Mutating a minibinder against a ClpS core domain protein

A tyrosine on one of the target's helices stood out in this binding site, surrounded by side chains from a helix and two strands of a 90-residue minibinder. The target was an adaptor protein ClpS core domain-containing protein from unclassified Lentisphaerota. All structures and mutational effects described here were computed, not measured in the laboratory.

Target sequence: MAMPQPDSTHKTDTVTRKELNPICQVVLFNDEANSMEYVVLCLMQVFGHNLSIAAKIMYEAHHRGRAIAEVEDESPANHHLNQLHTHGLNACVERI

Starting binder sequence: GIVKSAKMLKNFFKAAEKAEKLVEKETGKKPEVFEIVFNENVNMVVFEADGDYYVYFEDDELLEYDSFDENAEFYVLSKEEAEKLIEELR

The two are predicted to dock like this:
């Protein structure tokens, strides 16, 4: 007679796997087409950053070619990425 | 809440780029941006190079009415001094 199913069905399903909703970085790239002040305002609108934080992210992207705009779960990260793209900004999402 | 106009931000970032180039020229190294602080009458960027901290600071009035120059509010601080200044102005 077959043995009862092992306990695999009850233990791990309550743990959010990184694969299902991984932690990501929203990365902003340098932008030669948009003004610096426009990029700052976009970051404030999309992420709710205050002016100082948004300015630092924008200036780092300009200065280093890229900057981390936010660290968050993949679903909101992709949503915010789409908003950045709608604003005409160059960005991507990277898993951590 | 602080309010900065698009003109003030544009002028500040142009000045910050000039200040960064001066730091690079003086130190021979491309500096890192350590912090940017905006508050009422506070417009500040702090660069770091080789353990020294280079502060460009400008008040709101000058950002709207005068041309920027490289001599306005440019200080060199230790890390501890820079961190204290940032906390006081934040």
């Amino acid at each position: 007679m077959a043995m009862p199913q092992p306990d695999s069905t009850h233990k791990t399903d309550t743990v959010t796997r990184k694969e299902l909703n991984p932690i990501c970085q929203v990365v902003l790239f340098n932008d030669e087409a948009n003004s610096m002040e426009y990029v700052v305002l976009c970051l404030m609108q999309v992420f709710g950053h205050n002016l100082s934080i948004a300015a630092k992210i924008m200036y780092e992207a300009h200065h280093r070619g890229r900057a981390i705009a936010e660290v968050e779960d993949e679903s909101p990260a992709n949503h915010h990425l789409n908003q950045l793209h709608t604003h005409g900004l160059n960005a991507c999402v990277e898993r951590i | 809440g602080i309010v900065k106009s698009a003109k003030m931000l544009k002028n500040f970032f142009k000045a910050a780029e000039k200040a960064e180039k001066l730091v690079e020229k003086e130190t021979g190294k491309k500096p890192e941006v350590f912090e940017i602080v905006f508050n009422e009458n506070v417009n500040m960027v702090v660069f770091e190079a080789d353990g020294d901290y280079y502060v460009y600071f400008e008040d709101d009035e000058l950002l709207e009415y005068d041309s920027f120059d490289e001599n306005a509010e440019f200080y060199v601080l230790s890390k501890e001094e820079a961190e204290k200044l940032i906390e006081e102005l934040r």

Beside that tyrosine, Tyr59, the target offered a nonpolar surface formed by Met36, Val40, Leu51, Ala55 and Met58, with the charged Glu37, Lys56 and Arg64 nearby. Each design mutated the binder that was the running best at the time and was compared with it.

The first design carried Phe13Lys, replacing a ring on the binder's first helix that lay against target Met36, Val40, Ala55 and Met58. Predicted affinity decreased sharply, and the complex could not be modelled reliably. Burying a charge among nonpolar side chains was probably too costly.

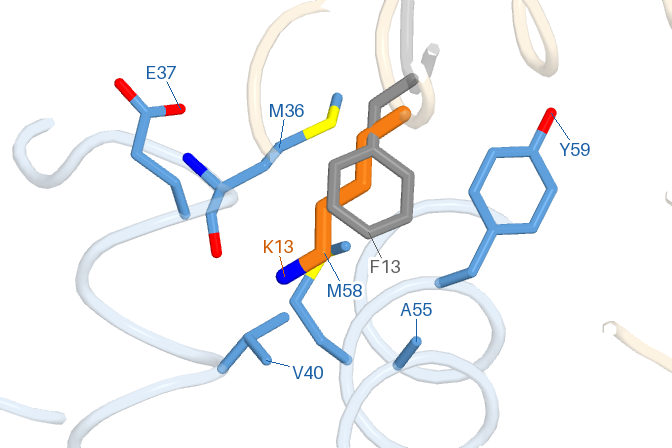
Phe13Lys laid onto the earlier pose near target Met36, Val40, Ala55 and Met58, with the old side chain gray, the new one orange and target residues blue. Only one of the repeated predictions is pictured each time, with dashes for its possible hydrogen bonds; a bond that most other predictions lack is treated as absent in the text.

Lys10Val and Glu17Asp came together on the same helix, where Lys10 had grazed target Glu37 and Glu17 had rested on target Tyr59. The result was a large decrease in predicted affinity. Val10 still only brushed Glu37, while Asp17 hydrogen-bonded to target Tyr59 and His63. Packing lost elsewhere, at target Leu51 and Ala55, may have outweighed the gains, but neither mutation could be blamed alone.

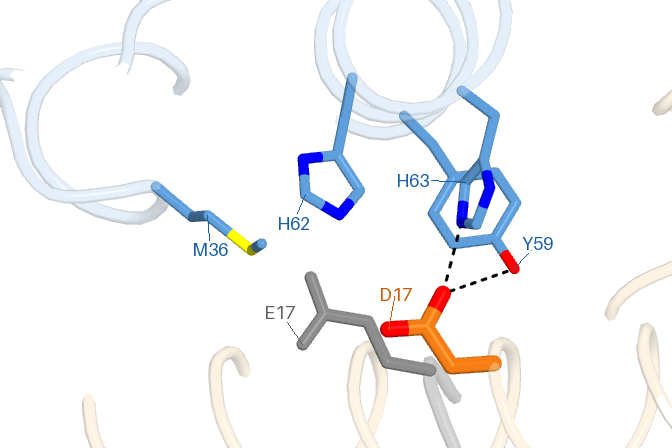
Glu17Asp with target Met36, Tyr59, His62 and His63.

Ala16Leu enlarged a helix residue that touched target Tyr59 and hydrogen-bonded to it through the backbone. Predicted affinity decreased. Leucine kept contact with the ring, but the hydrogen bond disappeared, as did the contact from binder Ile36, suggesting that the extra bulk crowded the tyrosine.

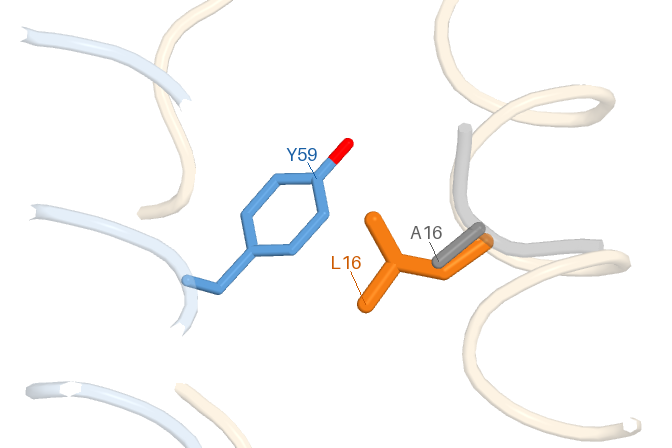
Ala16Leu beside target Tyr59.

On the binder's first strand, Phe38Leu replaced a residue that contacted target Leu51 and Ala55 and made a backbone hydrogen bond to target Ser52. Predicted affinity increased, and this design became the running best. Leucine retained the Leu51 and Ser52 interactions but no longer reached Ala55. It may have fitted more easily, though the contacts alone did not explain the gain.

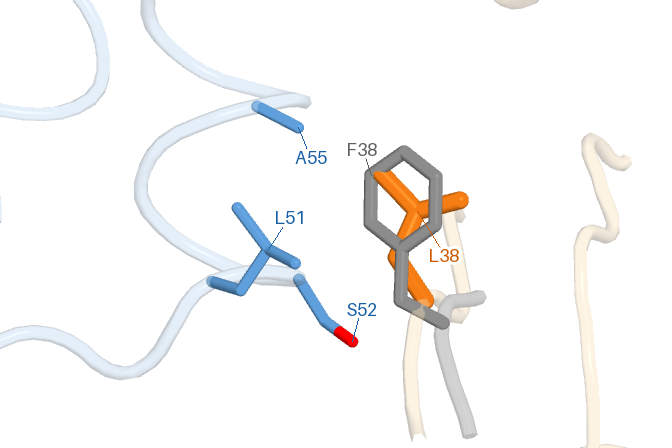
Phe38Leu with target Leu51, Ser52 and Ala55.

Ala16Val put a branched side chain in place of the alanine nestled against target Tyr59. This brought a decrease in predicted affinity. Valine touched the ring without the backbone hydrogen bond, and binder Ile36 and Phe47 both lost contact with it. Even a modest enlargement seemed to unseat the tyrosine.

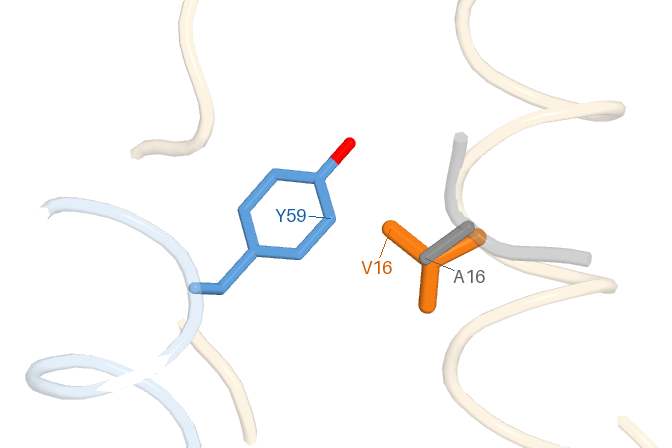
Ala16Val beside target Tyr59.

The next design combined Ala16Pro, Glu20Asp and Glu35Gln. Ala16 and Glu20 had both hydrogen-bonded to target Tyr59, Glu20 also formed a salt bridge with target Arg64, and Glu35, on the first strand, skimmed target Lys56. Predicted affinity decreased steeply, with no dependable binding arrangement. Proline, which disrupts helical hydrogen bonding, was a plausible cause, although its effect was not isolated.

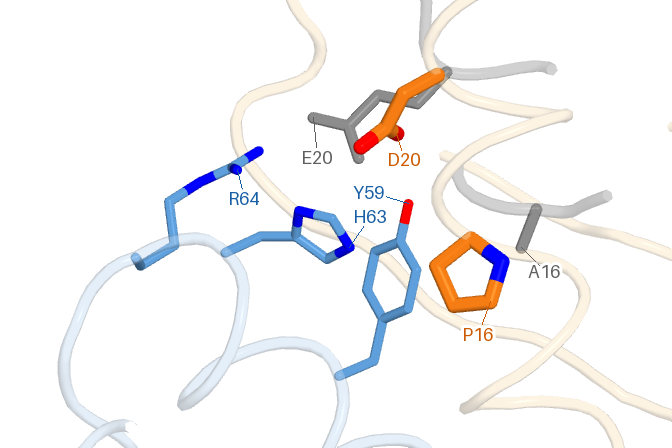
Glu20Asp and Ala16Pro laid onto the earlier pose, with target Tyr59, His63 and Arg64.

Phe13Leu exchanged the ring covering target Met36, Val40, Ala55 and Met58 for a smaller hydrocarbon. Predicted affinity was essentially unchanged, and Phe13 stayed. Leucine reached only the two methionines, while binder Leu9 picked up target Val40. Set beside the lysine result, this suggested that nonpolar character mattered more here than aromaticity.

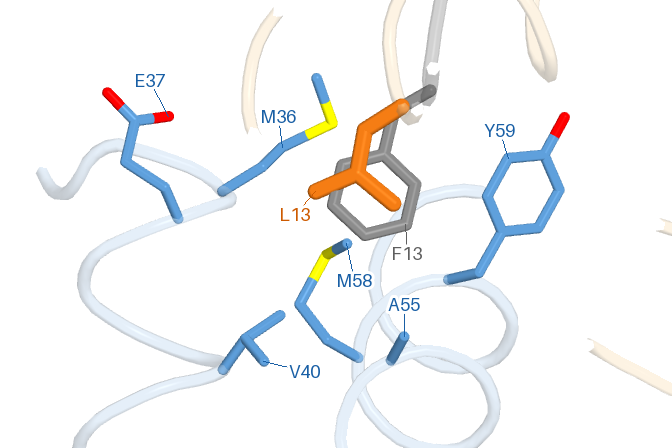
Phe13Leu with target Met36, Val40, Ala55 and Met58.

Lys30Glu reversed the charge of a loop residue lying close to the likewise positive target Arg64. Predicted affinity held steady, so the mutation was not kept. Glu30 did touch the arginine and form a salt bridge, but water competes for charged groups and may have cancelled the benefit.

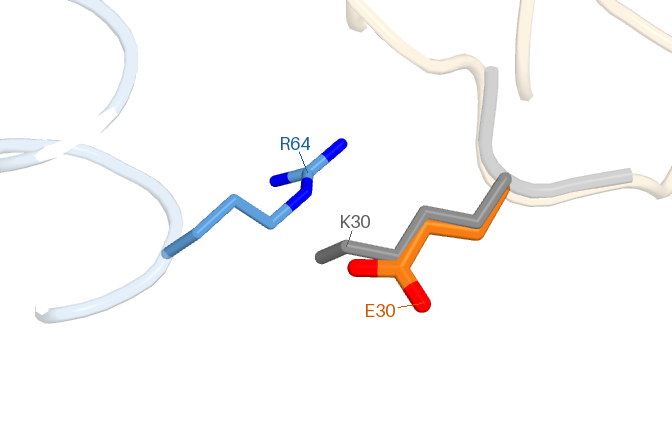
Lys30Glu beside target Arg64.

Glu17Thr and Glu20Tyr removed two acids from the helix. Glu17 had contacted target Tyr59 and hydrogen-bonded to target His63, while Glu20 had bonded to target Tyr59 and Arg64. A large decrease in predicted affinity followed. Thr17 touched target Met36 and hydrogen-bonded to Tyr59, which Tyr20 hardly reached. Losing the polar links to His63 and Arg64 together may have been responsible.

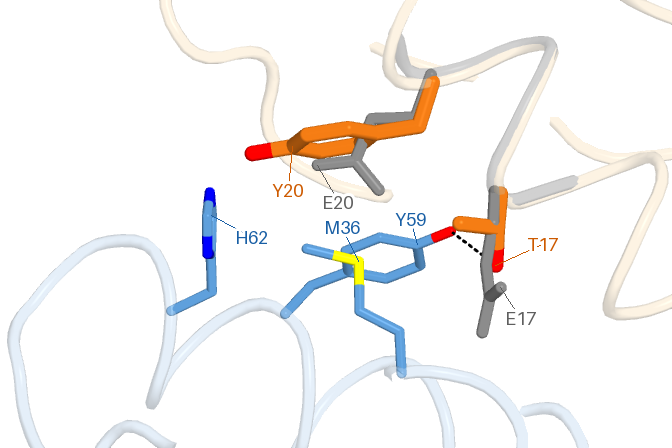
Glu17Thr and Glu20Tyr with target Met36, Tyr59 and His62, the old binder laid onto the new pose.

Ala16Leu was then tried in the binder carrying Leu38, where the alanine still sat against target Tyr59. Predicted affinity decreased again. Leucine touched the ring, but the backbone hydrogen bond and the contacts from binder Ile36 and Phe47 were lost, reinforcing the impression of a tight space.

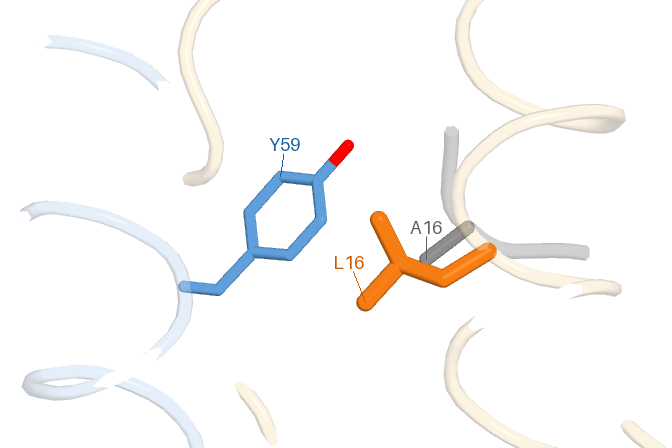
Ala16Leu next to target Tyr59.

Lys10Arg on the helix and Val37Leu on the first strand altered residues in glancing contact with target Glu37 and Ser52, respectively. The pair increased predicted affinity, and both entered the running best. Arg10 formed a salt bridge with Glu37, while Leu37 remained peripheral. Arginine's long reach and broad charged tip offered the likelier explanation, though neither mutation was tested alone.

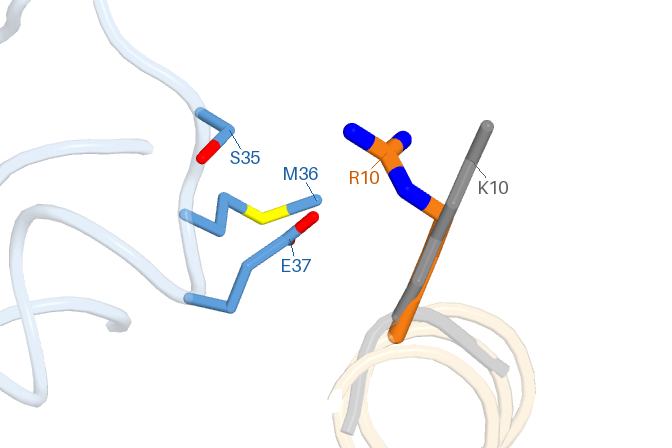
Lys10Arg with target Ser35, Met36 and Glu37.

Val3Pro, Glu20His and Leu38Phe followed. Val3, in a loop, had brushed target Leu51, Glu20 had bonded to target Tyr59 and Arg64, and Leu38 had met target Leu51 and Ser52. There was no appreciable change in predicted affinity, and the running best stood. Pro3 settled against Leu51, His20 traded the glutamate's bonds for contact with target His63, and Phe38 kept leucine's partners. Gains and losses may have offset one another.

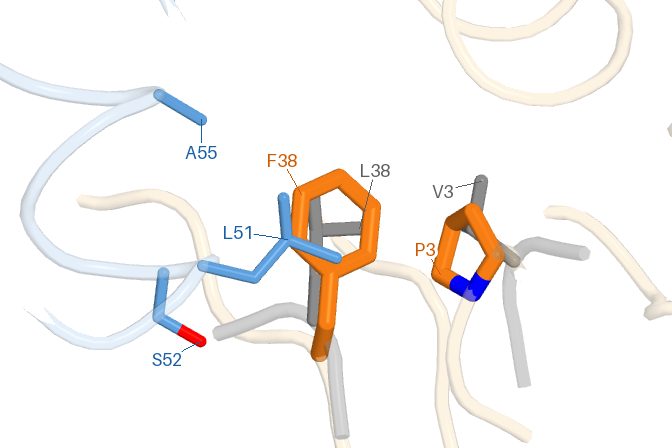
Leu38Phe and Val3Pro with target Leu51, Ser52 and Ala55.

Another design joined Ala6Ile, Glu20His and Glu35Ala. The helix residue Ala6 had touched target Glu37, Glu20 had engaged target Tyr59 and Arg64, and Glu35 had scarcely met target Lys56. Predicted affinity increased, and all three were carried forward. Ile6 reached target Leu41 as well as Glu37, His20 leaned on target His63, and Ala35 stayed marginal. Binder Lys30 also no longer sat close to Arg64. The added nonpolar contact at Leu41 plausibly helped, but the credit could not be divided.

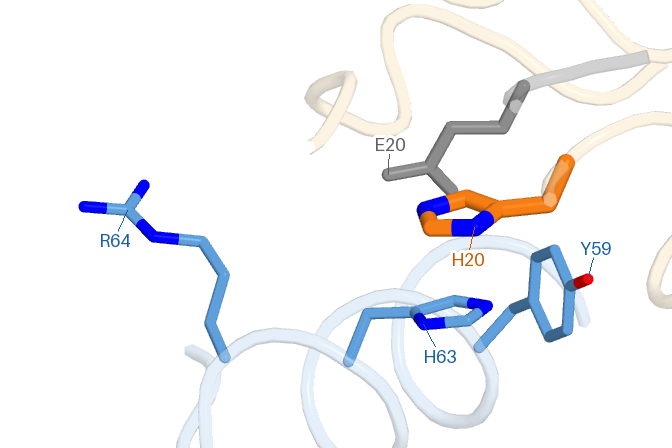
Glu20His with target Tyr59, His63 and Arg64.

Arg10Leu replaced the salt-bridge partner of target Glu37, while Phe34Ile changed a strand residue at the fringe of target Lys56. Together they decreased predicted affinity greatly. Leu10 still touched Glu37 but could not pair with its charge, Ile34 remained at the fringe, and binder Glu17 lost its hydrogen bonds to target Tyr59. The missing salt bridge probably contributed, although the strand mutation may also have mattered.

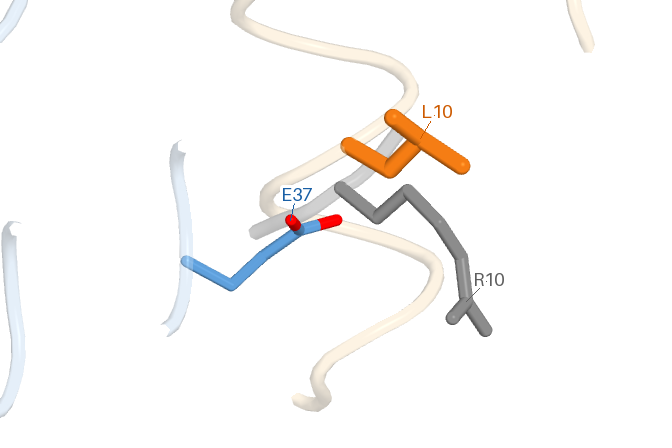
Arg10Leu beside target Glu37.

Ile6Leu moved the branch point of the side chain lying on target Glu37 and Leu41. Predicted affinity stayed about level, and Ile6 was retained. Leucine reached both partners, so the exact shape seemed unimportant at this size.

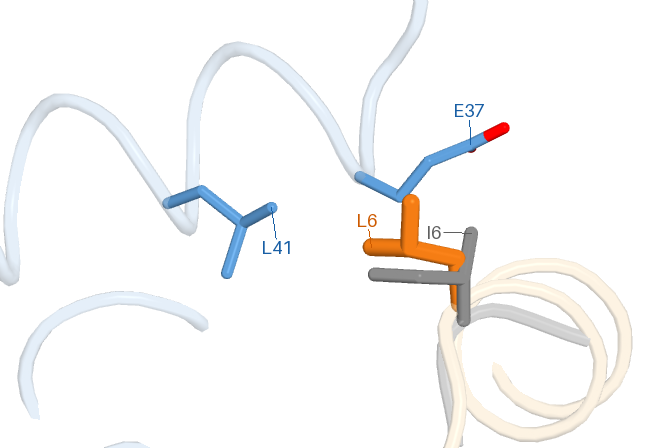
Ile6Leu with target Glu37 and Leu41.

Phe13Glu was combined with the strand mutations Glu32Gln and Ile36Pro. Phe13 had covered the target's nonpolar patch and Tyr59, Glu32 had paired with target Arg64, and Ile36 had lain across target Ala55, Lys56 and Tyr59. The decrease in predicted affinity was severe, and no trustworthy complex emerged. A buried charge, a lost salt bridge and a proline-distorted strand could each have contributed.

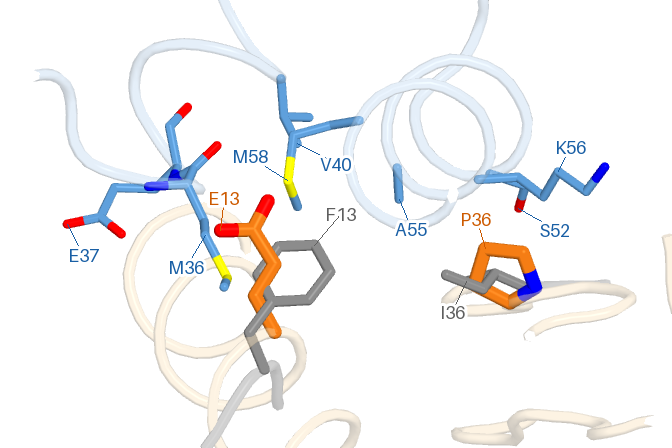
Phe13Glu and Ile36Pro laid onto the earlier pose, with target Met36, Val40, Ala55, Lys56 and Met58.

On the second strand, Phe47Leu shortened a side chain that rested against target Tyr59. Predicted affinity decreased. Leucine hardly reached the tyrosine, which also lost its contact with binder Phe13 and its hydrogen bonds to binder Glu17. The larger ring probably helped hold the tyrosine among these partners.

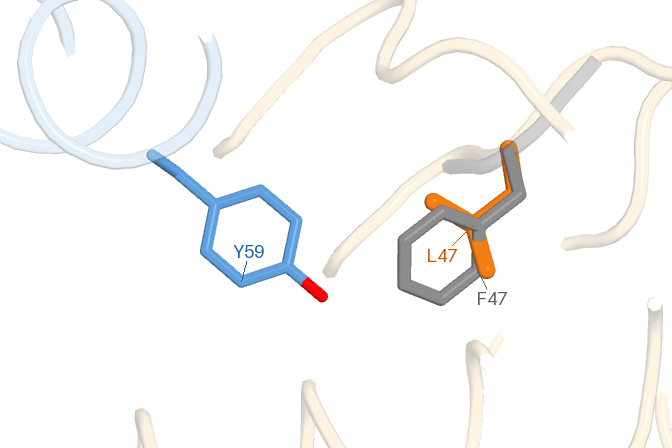
Phe47Leu beside target Tyr59.

Val33Ala, Phe34Tyr and Leu38Tyr all fell on the first strand. Val33 had contacted target Tyr59 and His63, Phe34 had grazed target Lys56, and Leu38 had met target Leu51 and Ser52. Predicted affinity showed a large decrease. Ala33 kept Tyr59 but lost His63, and both new tyrosines retained their predecessors' contacts. Binder Lys4 and Leu9 also parted from Leu51, so looser packing was a possible cause, with no single mutation clearly at fault.

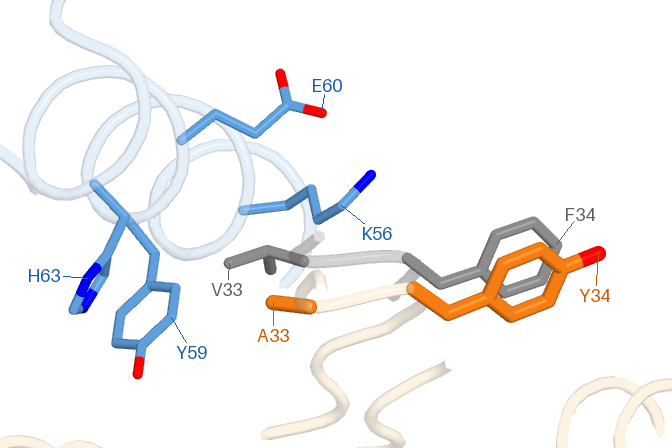
Val33Ala and Phe34Tyr with target Lys56, Tyr59, Glu60 and His63.

The best design overall carried Ala6Ile, Lys10Arg, Glu20His, Glu35Ala, Val37Leu and Phe38Leu. Its predicted affinity was far higher than that of the starting binder, and its interface was modelled with confidence.

Final binder sequence: GIVKSIKMLRNFFKAAEKAHKLVEKETGKKPEVFAILLNENVNMVVFEADGDYYVYFEDDELLEYDSFDENAEFYVLSKEEAEKLIEELR

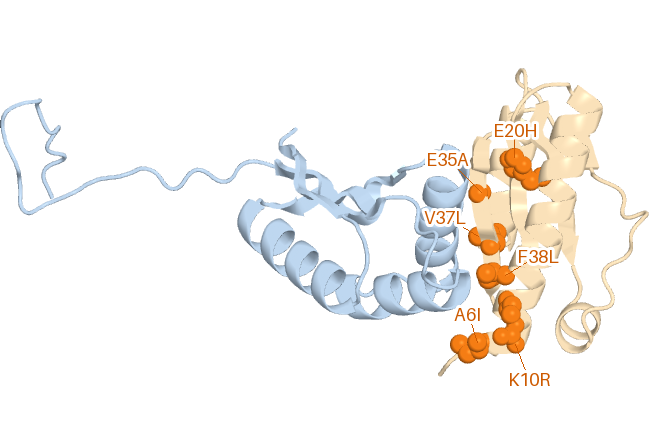
The whole final complex, with the target pale blue, the binder pale orange and side chains that differ from the start as orange spheres.

The predictions favored a binder that enclosed target Tyr59 closely, with a small alanine at position 16, a phenylalanine at 47, nonpolar Val33 and Ile36 alongside, and Glu17 supplying hydrogen bonds. The target's methionine patch called for a hydrophobic residue at binder position 13, where phenylalanine and leucine both served, and leucine was preferred at 38, against target Leu51. With less certainty, since they arrived alongside other mutations, the predictions also favored isoleucine at 6 (or equally leucine) to reach target Leu41 and arginine at 10 to pair with target Glu37, while histidine was accepted at 20. They argued against a charge at binder position 13, extra bulk at 16, a smaller side chain at 47 and, more tentatively, proline within the contacting helix or strand.